The target is cell division protein ZapA from Thermotoga.

Target sequence: MKKKVSVRLGKRVYNLITDEDTEIVRRTIERIEKDFKRYEEYVDEVGIDHILFVMLANAVLENMKMAEKIRELKKKISYVLKDGEDVP

Starting nanobody, numbered sequentially along the chain: QVQLQESGGGLVQAGGSLRLSCTASGRTFSLFAMGWFRQAPGKEREFVATVSSSGSSTDYADSVKGRFTISRDNAKNTVYLQMNSLKPEDTAVYYCAAAIPLDRVGLYLAAYWGQGTQVTVSS

This is the structural model for those sequences.
């Protein structure tokens, strides 16, 4: 069932419509609000669009680093399984 | 909005020294990390040095470490680049930038740029 969740960033309110699990949504919103607070004092100088881009860049870079680590771990697991298969 | 103006460029002999200044308009200079970048003809703009908003942390390109020093005076809304032991390879237009640091060390959003000042180092 879809529900509405509101997020306030400075003077702007954003409305999300989602059927995601309530707990993951809550943690997502908390993370967004925490990250915005770190950059909030820049908003009046550079505009909220620049701050949203900074937050996006931070999140995407984190995602790419985590994806890289997952790929490396999967490669190591495959190598270990191949060594086990070589034993008759 | 911040406006940046560089000064102090010129012609200098190899081995010489030059000090660049960049003055910012407005009340918000102390919010930004400040940086120097340079661009030689036909090349991409490259990083030279950064200084944190408080002045407590600095970083340099490997090609200038030990020769260049970045500093700032928040009371005067000014960032400096002291360039010593200059080489012909340092010839470029030098740009000042005001930037927001991202979470990863060494990554910035450059929000404002100056117009640049020419530095020419003769051999």
């Amino acid at each position: 069932m879809k529900k509405k969740v509101s997020v306030r960033l400075g003077k702007r309110v954003y409305n999300l419509i989602t059927d995601e699990d309530t707990e993951i949504v809550r943690r997502t919103i908390e993370r967004i609000e925490k990250d915005f607070k770190r950059y909030e004092e820049y908003v009046d100088e550079v505009g909220i669009d620049h701050i949203l881009f900074v937050m996006l860049a931070n999140a995407v870079l984190e995602n790419m680093k985590m994806a890289e680590k997952i790929r490396e771990l999967k490669k190591k697991i495959s190598y270990v399984l191949k060594d086990g298969e070589d034993v008759p | 909005q911040v406006q940046l103006q560089e000064s102090g460029g010129g012609l200098v002999q190899a081995g010489g020294s030059l000090r660049l200044s960049c003055t910012a308009s407005g009340r918000t200079f102390s919010l930004f990390a400040m940086g120097w970048f340079r661009q030689a003809p036909g090349k991409e703009r490259e990083f030279v040095a950064t200084v944190s908003s408080s002045g407590s942390s600095t970083d340099y390109a490997d090609s200038v470490k030990g020769r260049f020093t970045i500093s700032r005076d928040n009371a005067k809304n000014t960032v400096y680049l002291q360039m010593n032991s200059l080489k012909p390879e340092d010839t470029a237009v030098y740009y000042c930038a005001a930037a927001i640091p991202l979470d990863r060390v060494g990554l910035y959003l450059a929000a404002y740029w100056g117009q640049g000042t020419q530095v020419t180092v003769s051999s």

All structures and binding effects described here are computed, not measured.

## Candidate 1

Binder L31 touches target E41 and Y42, L102 meets target V54 and N58, and D103 salt-bridges target R38 and hydrogen-bonds Y39 and N58. What do L31S, L102A and D103L do together?

Predicted affinity decreases, and no reliable complex emerges. Losing D103's polar network may contribute.

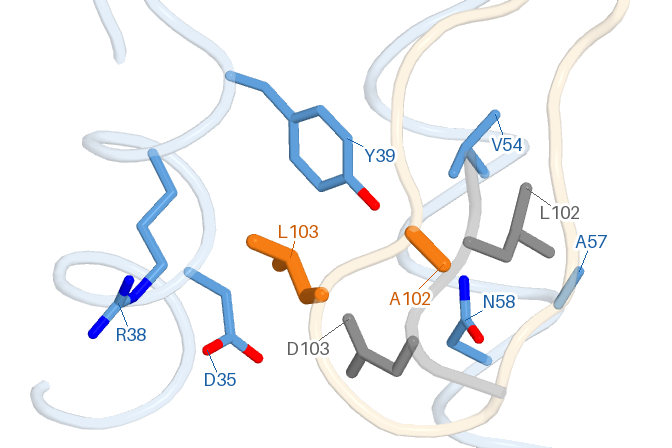
D103L and L102A near target R38, Y39 and N58, with old side chains gray, new ones orange and target residues blue. Only one of the repeated predictions is pictured each time, with dashes for its possible hydrogen bonds; some don't hold up in repeat predictions, and the text doesn't count them.

## Candidate 2

What if those same contacting residues instead undergo L31D, L102F and D103Q?

This is expected to hurt, and the binding geometry is uncertain. Glutamine can hydrogen-bond, but lacks the charge to pair with target R38, one possible cost.

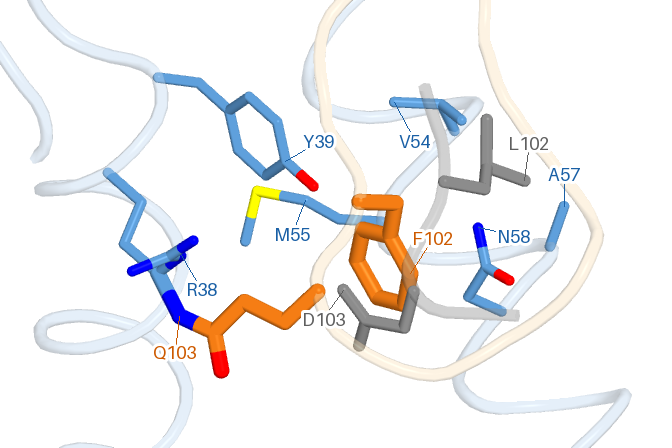
L102F and D103Q near target R38, V54 and N58.

## Candidate 3

Binder I100 nestles among target Y39, Y42 and V46. How does I100V fare alongside D103V, at the salt bridge?

The pair is computed to be unfavorable, without a dependable structure. Valine probably fills less space at 100 and cannot reproduce aspartate's polar bonds.

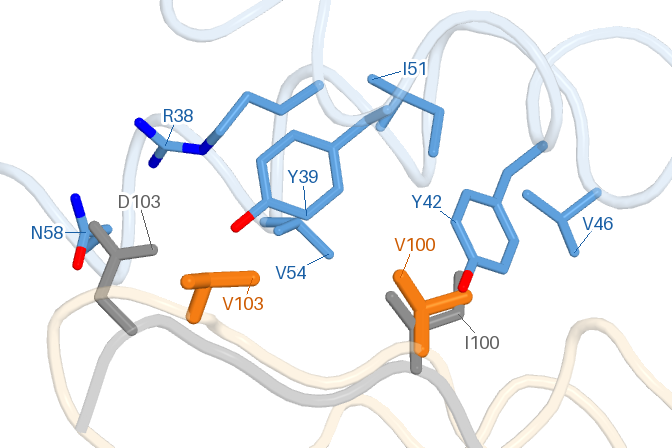
I100V and D103V near target R38, Y39 and Y42.

## Candidate 4

In the binder's CDR3 loop, R104 rests against target L61. What follows from R104F?

Predicted affinity increases, making this the running best. The ring contacts target N58, L61, E62 and K65. It likely suits their hydrocarbon portions, while removing a positive charge near K65.

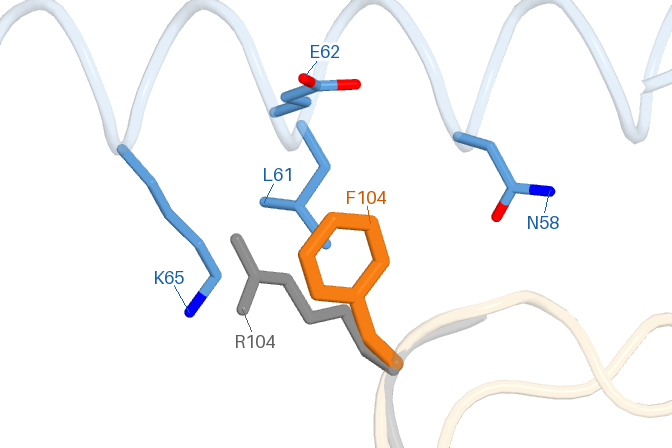
R104F near target N58, L61, E62 and K65.

## Candidate 5

Binder L102 lies against target V54 and N58. What does an aromatic ring do here, through L102F?

It is expected to hurt. Phenylalanine keeps target V54 but trades N58 for A57, suggesting that the bulkier group fits less comfortably.

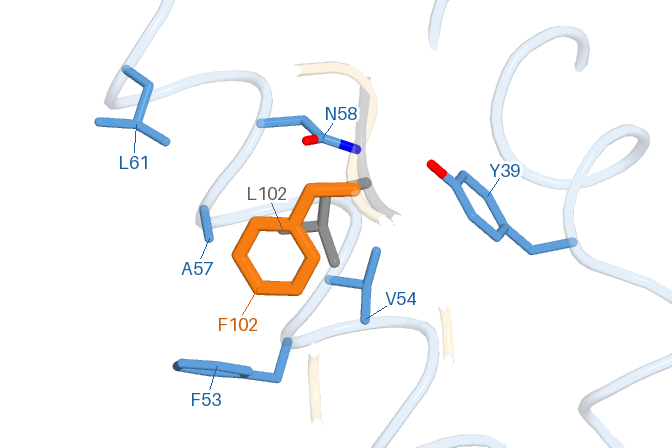
L102F near target V54, A57 and N58.

## Candidate 6

In CDR1, binder F32 covers target Y42, E45 and V46, while CDR3's P101 grazes target Y39 and Y42. What about F32K with P101V?

Predicted affinity decreases sharply, leaving no trustworthy placement. Losing F32's aromatic packing or proline's rigidity could be responsible.

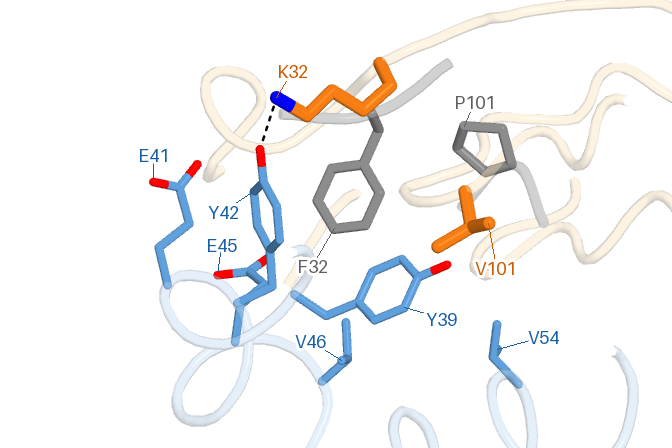
F32K and P101V near target Y39, Y42 and V46.

## Candidate 7

Binder L102 contacts target V54 and N58, whereas binder A111 only brushes target V46. How do L102G and A111V compare with the running best?

They are computed to be favorable and are carried forward. V111 presses against target V46 and H50, G102 makes little contact, and binder P101 gains a backbone hydrogen bond to target Y39, although binder L109 loses target V54. Added packing, a freer backbone or both may explain the gain.

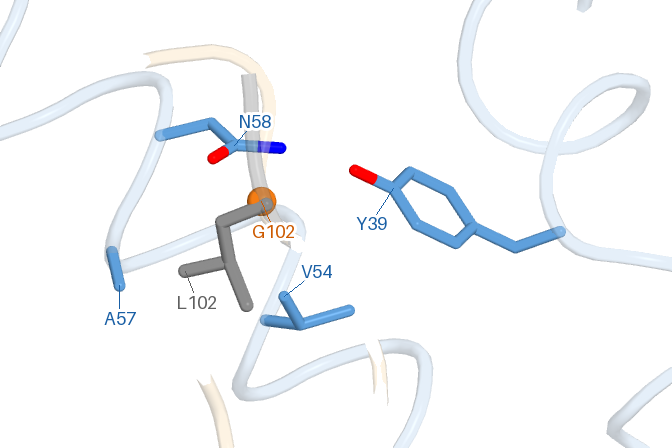
L102G near target Y39, V54 and N58.

## Candidate 8

Binder F104 spans the target patch around L61, and binder L109 leans on target H50 and F53. What comes of F104W with L109N?

They are expected to hurt badly, and the complex cannot be modelled confidently. Tryptophan may be oversized, or asparagine too short and polar.

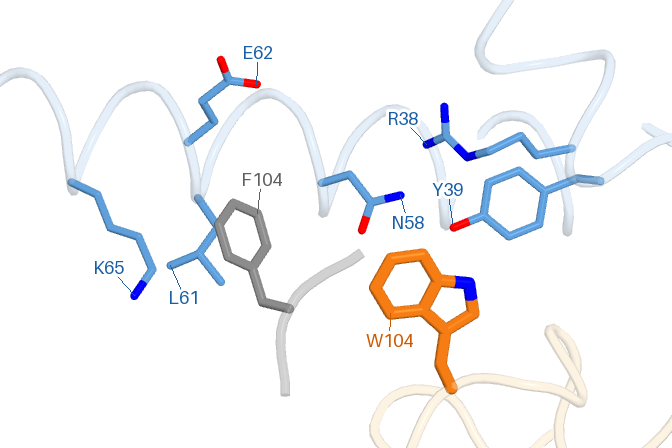
F104W, overlaid on the earlier design's pose, near target N58, L61 and K65.

## Candidate 9

Binder G102 skims target Y39, V54 and N58, close to F104 on target L61. Where do G102P and F104Y lead?

Predicted affinity decreases greatly. P102's backbone bonds to target R38, but Y104 has no stable contact, and binder D103 loses its hydrogen bonds to target Y39 and N58. New contacts from binder L107 suggest a repositioned loop.

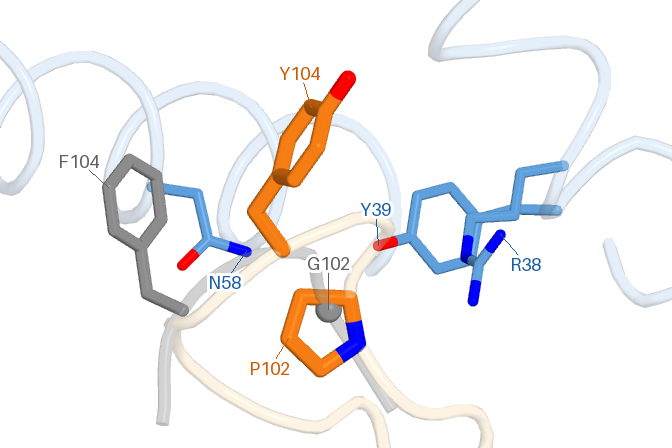
F104Y and G102P near target R38, Y39 and N58, with the old binder overlaid on the new pose.

## Candidate 10

Binder T28 touches and hydrogen-bonds target E45, while binder A99 and V105 make no lasting target contact. What is the effect of T28S, A99L and V105P?

The trio is expected to help and joins the running best. S28 preserves the E45 interactions, L99 and P105 stay off the target, and binder Y112 gains packing against target V46. Contacts explain little here, though the substitutions might stabilize the loop's shape.

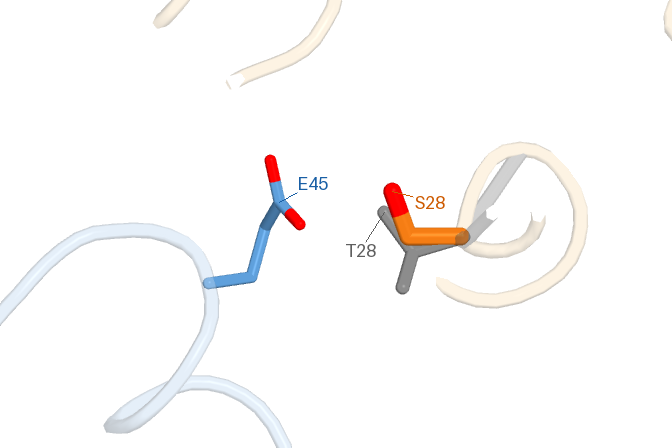
T28S beside target E45.

## Candidate 11

Binder G102 adjoins D103, the partner of target R38, and binder L109 meets target H50 and F53. What happens with G102R, D103S and L109M?

The set is computed to be strongly unfavorable. S103 still hydrogen-bonds target Y39 and N58, but the salt bridge disappears, and M109 exchanges target F53 for V54. R102 grazes target R38, so repulsion may replace attraction.

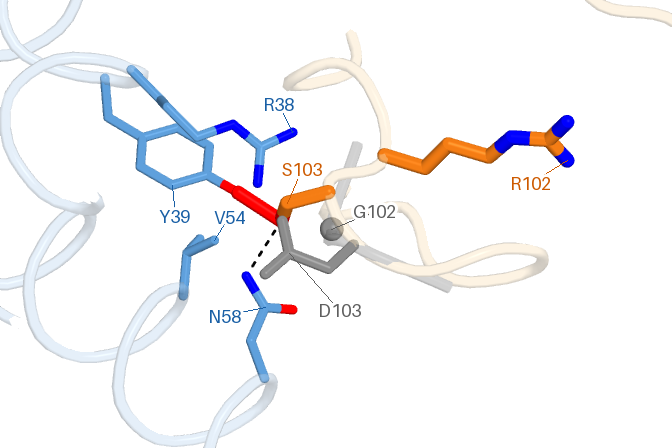
D103S and G102R near target R38, Y39 and N58.

## Candidate 12

Binder F32 sits against target Y42, E45 and V46, while G102 hardly reaches the target. How do F32L and G102Y perform?

Predicted affinity decreases steeply, with no convincing bound arrangement. Tyrosine may crowd the loop, and leucine may cover F32's patch poorly.

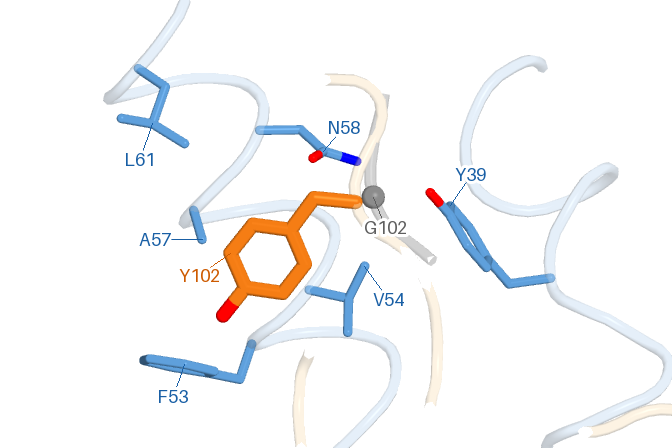
G102Y near target Y39, V54 and N58.

## Candidate 13

Binder L31 contacts target E41 and Y42, and L109 contacts target H50 and F53. What do L31F and L109Q bring?

They are expected to hurt. Q109 adds hydrogen bonds to target H50 and V54's backbone, and F31 swaps target E41 for Y39. However, binder F32 and I100 both lose target Y42, which may outweigh the new bonds.

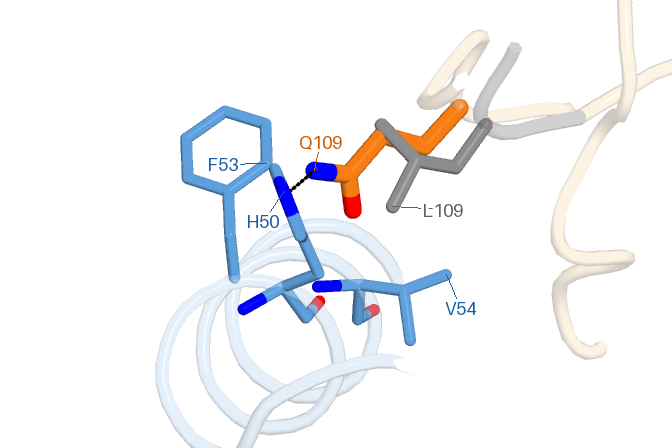
L109Q near target H50, F53 and V54.

## Candidate 14

Binder G102 only brushes target Y39, V54 and N58. What does G102T do alone?

It is computed to be unfavorable. Threonine touches those residues just as lightly, and although binder L109 regains target V54, binder D103 loses its hydrogen bond to target Y39. A branched side chain may distort the loop.

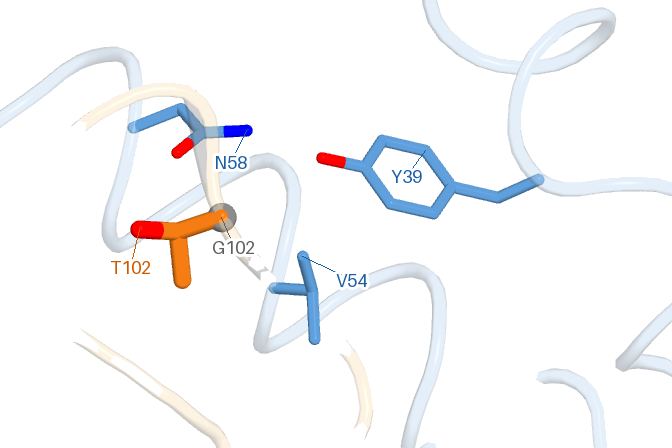
G102T near target Y39, V54 and N58.

## Candidate 15

Valine resembles threonine in shape but is nonpolar. How does G102V fare at the same lightly contacting position?

Predicted affinity decreases markedly. Valine's contacts stay faint and binder L109 again reaches target V54, but binder P101 loses its backbone bond to target Y39. The loop probably favors a conformation that glycine adopts more easily.

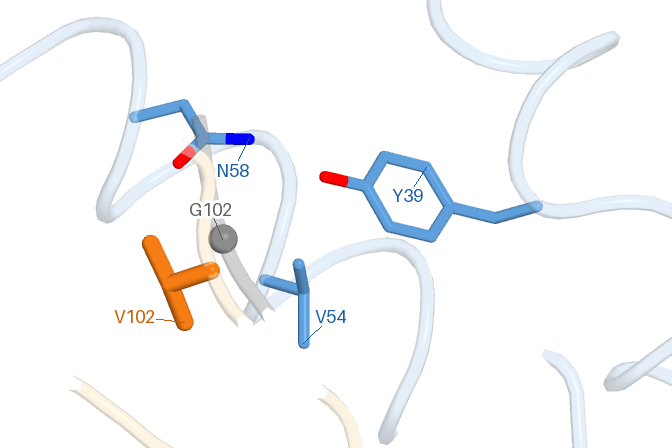
G102V near target Y39, V54 and N58.

## Candidate 16

Binder I100 lies among target Y39, Y42 and V46, and D103 bonds to target R38, Y39 and N58. What results from I100G and D103G?

The pair is expected to hurt severely, and no clear binding mode appears. Stripping both side chains presumably sacrifices packing and polar bonds while loosening the loop.

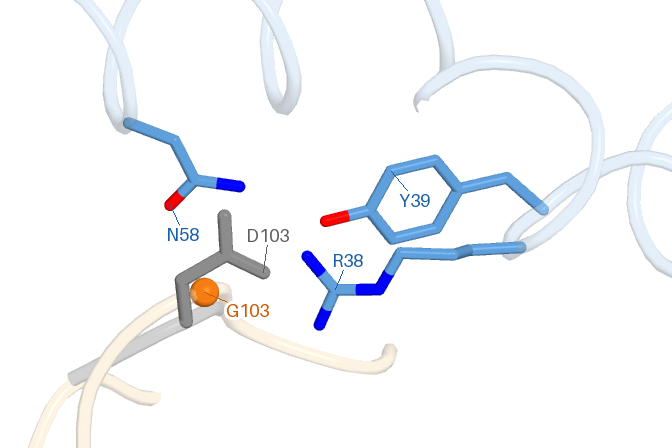
D103G near target R38, Y39 and N58.

## Candidate 17

With binder L31 against target E41 and Y42, and L109 against target H50 and F53, what do L31E and L109F change?

They are computed to be highly unfavorable. E31 retains only its backbone bond to target Y42, perhaps repelled by E41. F109 leaves target H50 for V54 and A57 while keeping F53. Binder I100, P101 and F104 also lose contacts, suggesting wider displacement.

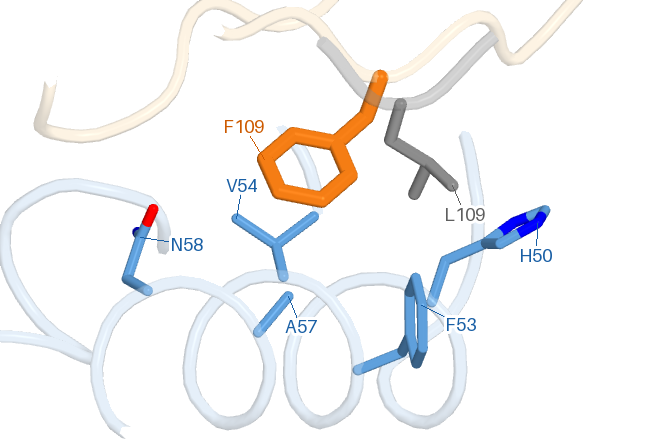
L109F near target H50, F53 and V54.

## Candidate 18

Binder S28 hydrogen-bonds target E45, and I100 sits by target Y39, Y42 and V46. What about S28K with I100Y?

Predicted affinity decreases substantially, and the binder's placement is unreliable. Tyrosine may not fit isoleucine's space, and lysine, despite its complementary charge, may be too long to replace serine.

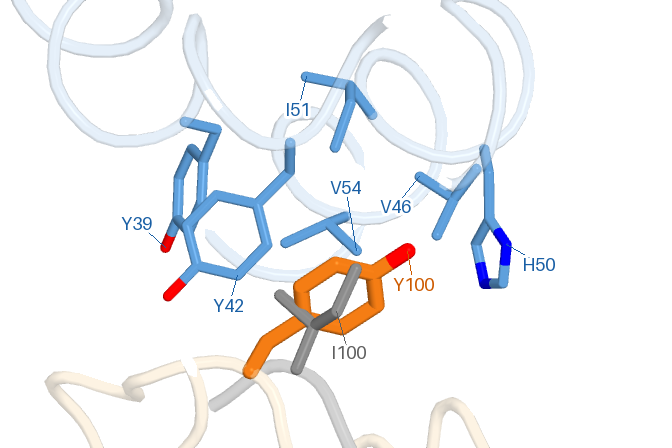
I100Y near target Y39, Y42 and V46.

## Candidate 19

Binder F32 meets target Y42, E45 and V46, P101's backbone bonds to target Y39, and F104 covers target N58, L61, E62 and K65. How do F32Y, P101L and F104I fare?

They are expected to hurt considerably. Y32 keeps only target Y42, L101 loses the backbone bond, and I104 reaches only target N58 and L61. New packing by binder L107 apparently cannot compensate.

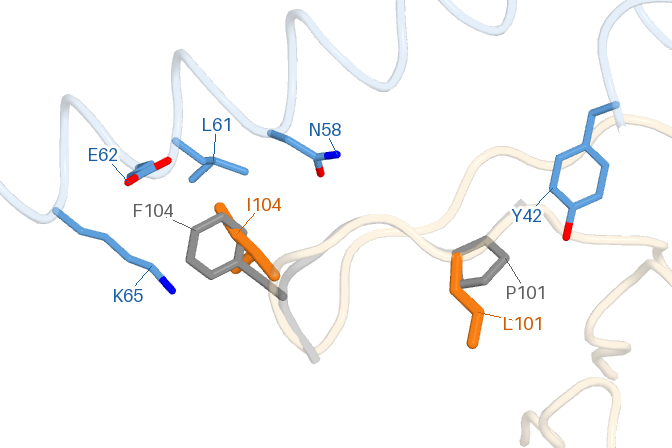
F104I and P101L near target Y42, N58 and L61.

## What the predictions favor

Candidate 10 is the overall best, carrying T28S, A99L, L102G, R104F, V105P and A111V. Its predicted affinity is far higher than the starting nanobody's, and its interface is modelled confidently.

Final sequence: QVQLQESGGGLVQAGGSLRLSCTASGRSFSLFAMGWFRQAPGKEREFVATVSSSGSSTDYADSVKGRFTISRDNAKNTVYLQMNSLKPEDTAVYYCAALIPGDFPGLYLAVYWGQGTQVTVSS

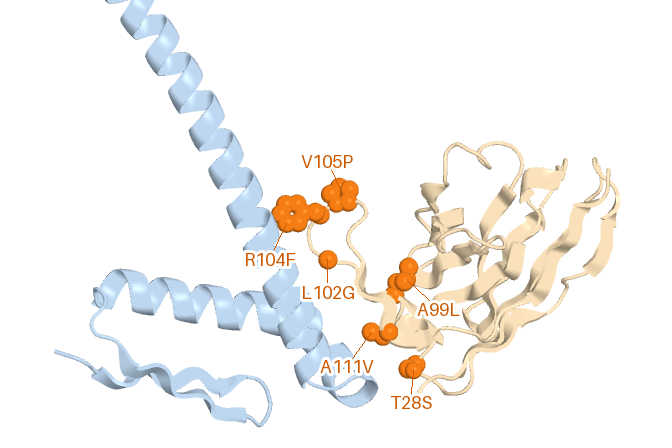
The final complex, with the target pale blue, the binder pale orange and side chains that differ from the start as orange spheres.

The predictions favor a binder that covers the target's helical surface with well-fitted hydrophobic groups. Binder L31, F32 and I100 surround target Y42, binder L109 and V111 flank target H50, and binder F104 lies over target L61. R104F is the only gain isolated as a single substitution.

Polar anchors complete the modelled interface: aspartate at binder 103 for target R38, Y39 and N58, and the hydroxyl-bearing binder S28 and Y112, with the N-terminal backbone, for target E45. At binder 102, glycine is preferred.

The predictions argue against bulky or branched residues at 102. They also disfavor removing D103's charge, placing charges at binder 31 or 32, and replacing I100 or L109, although those lessons come only from combined substitutions.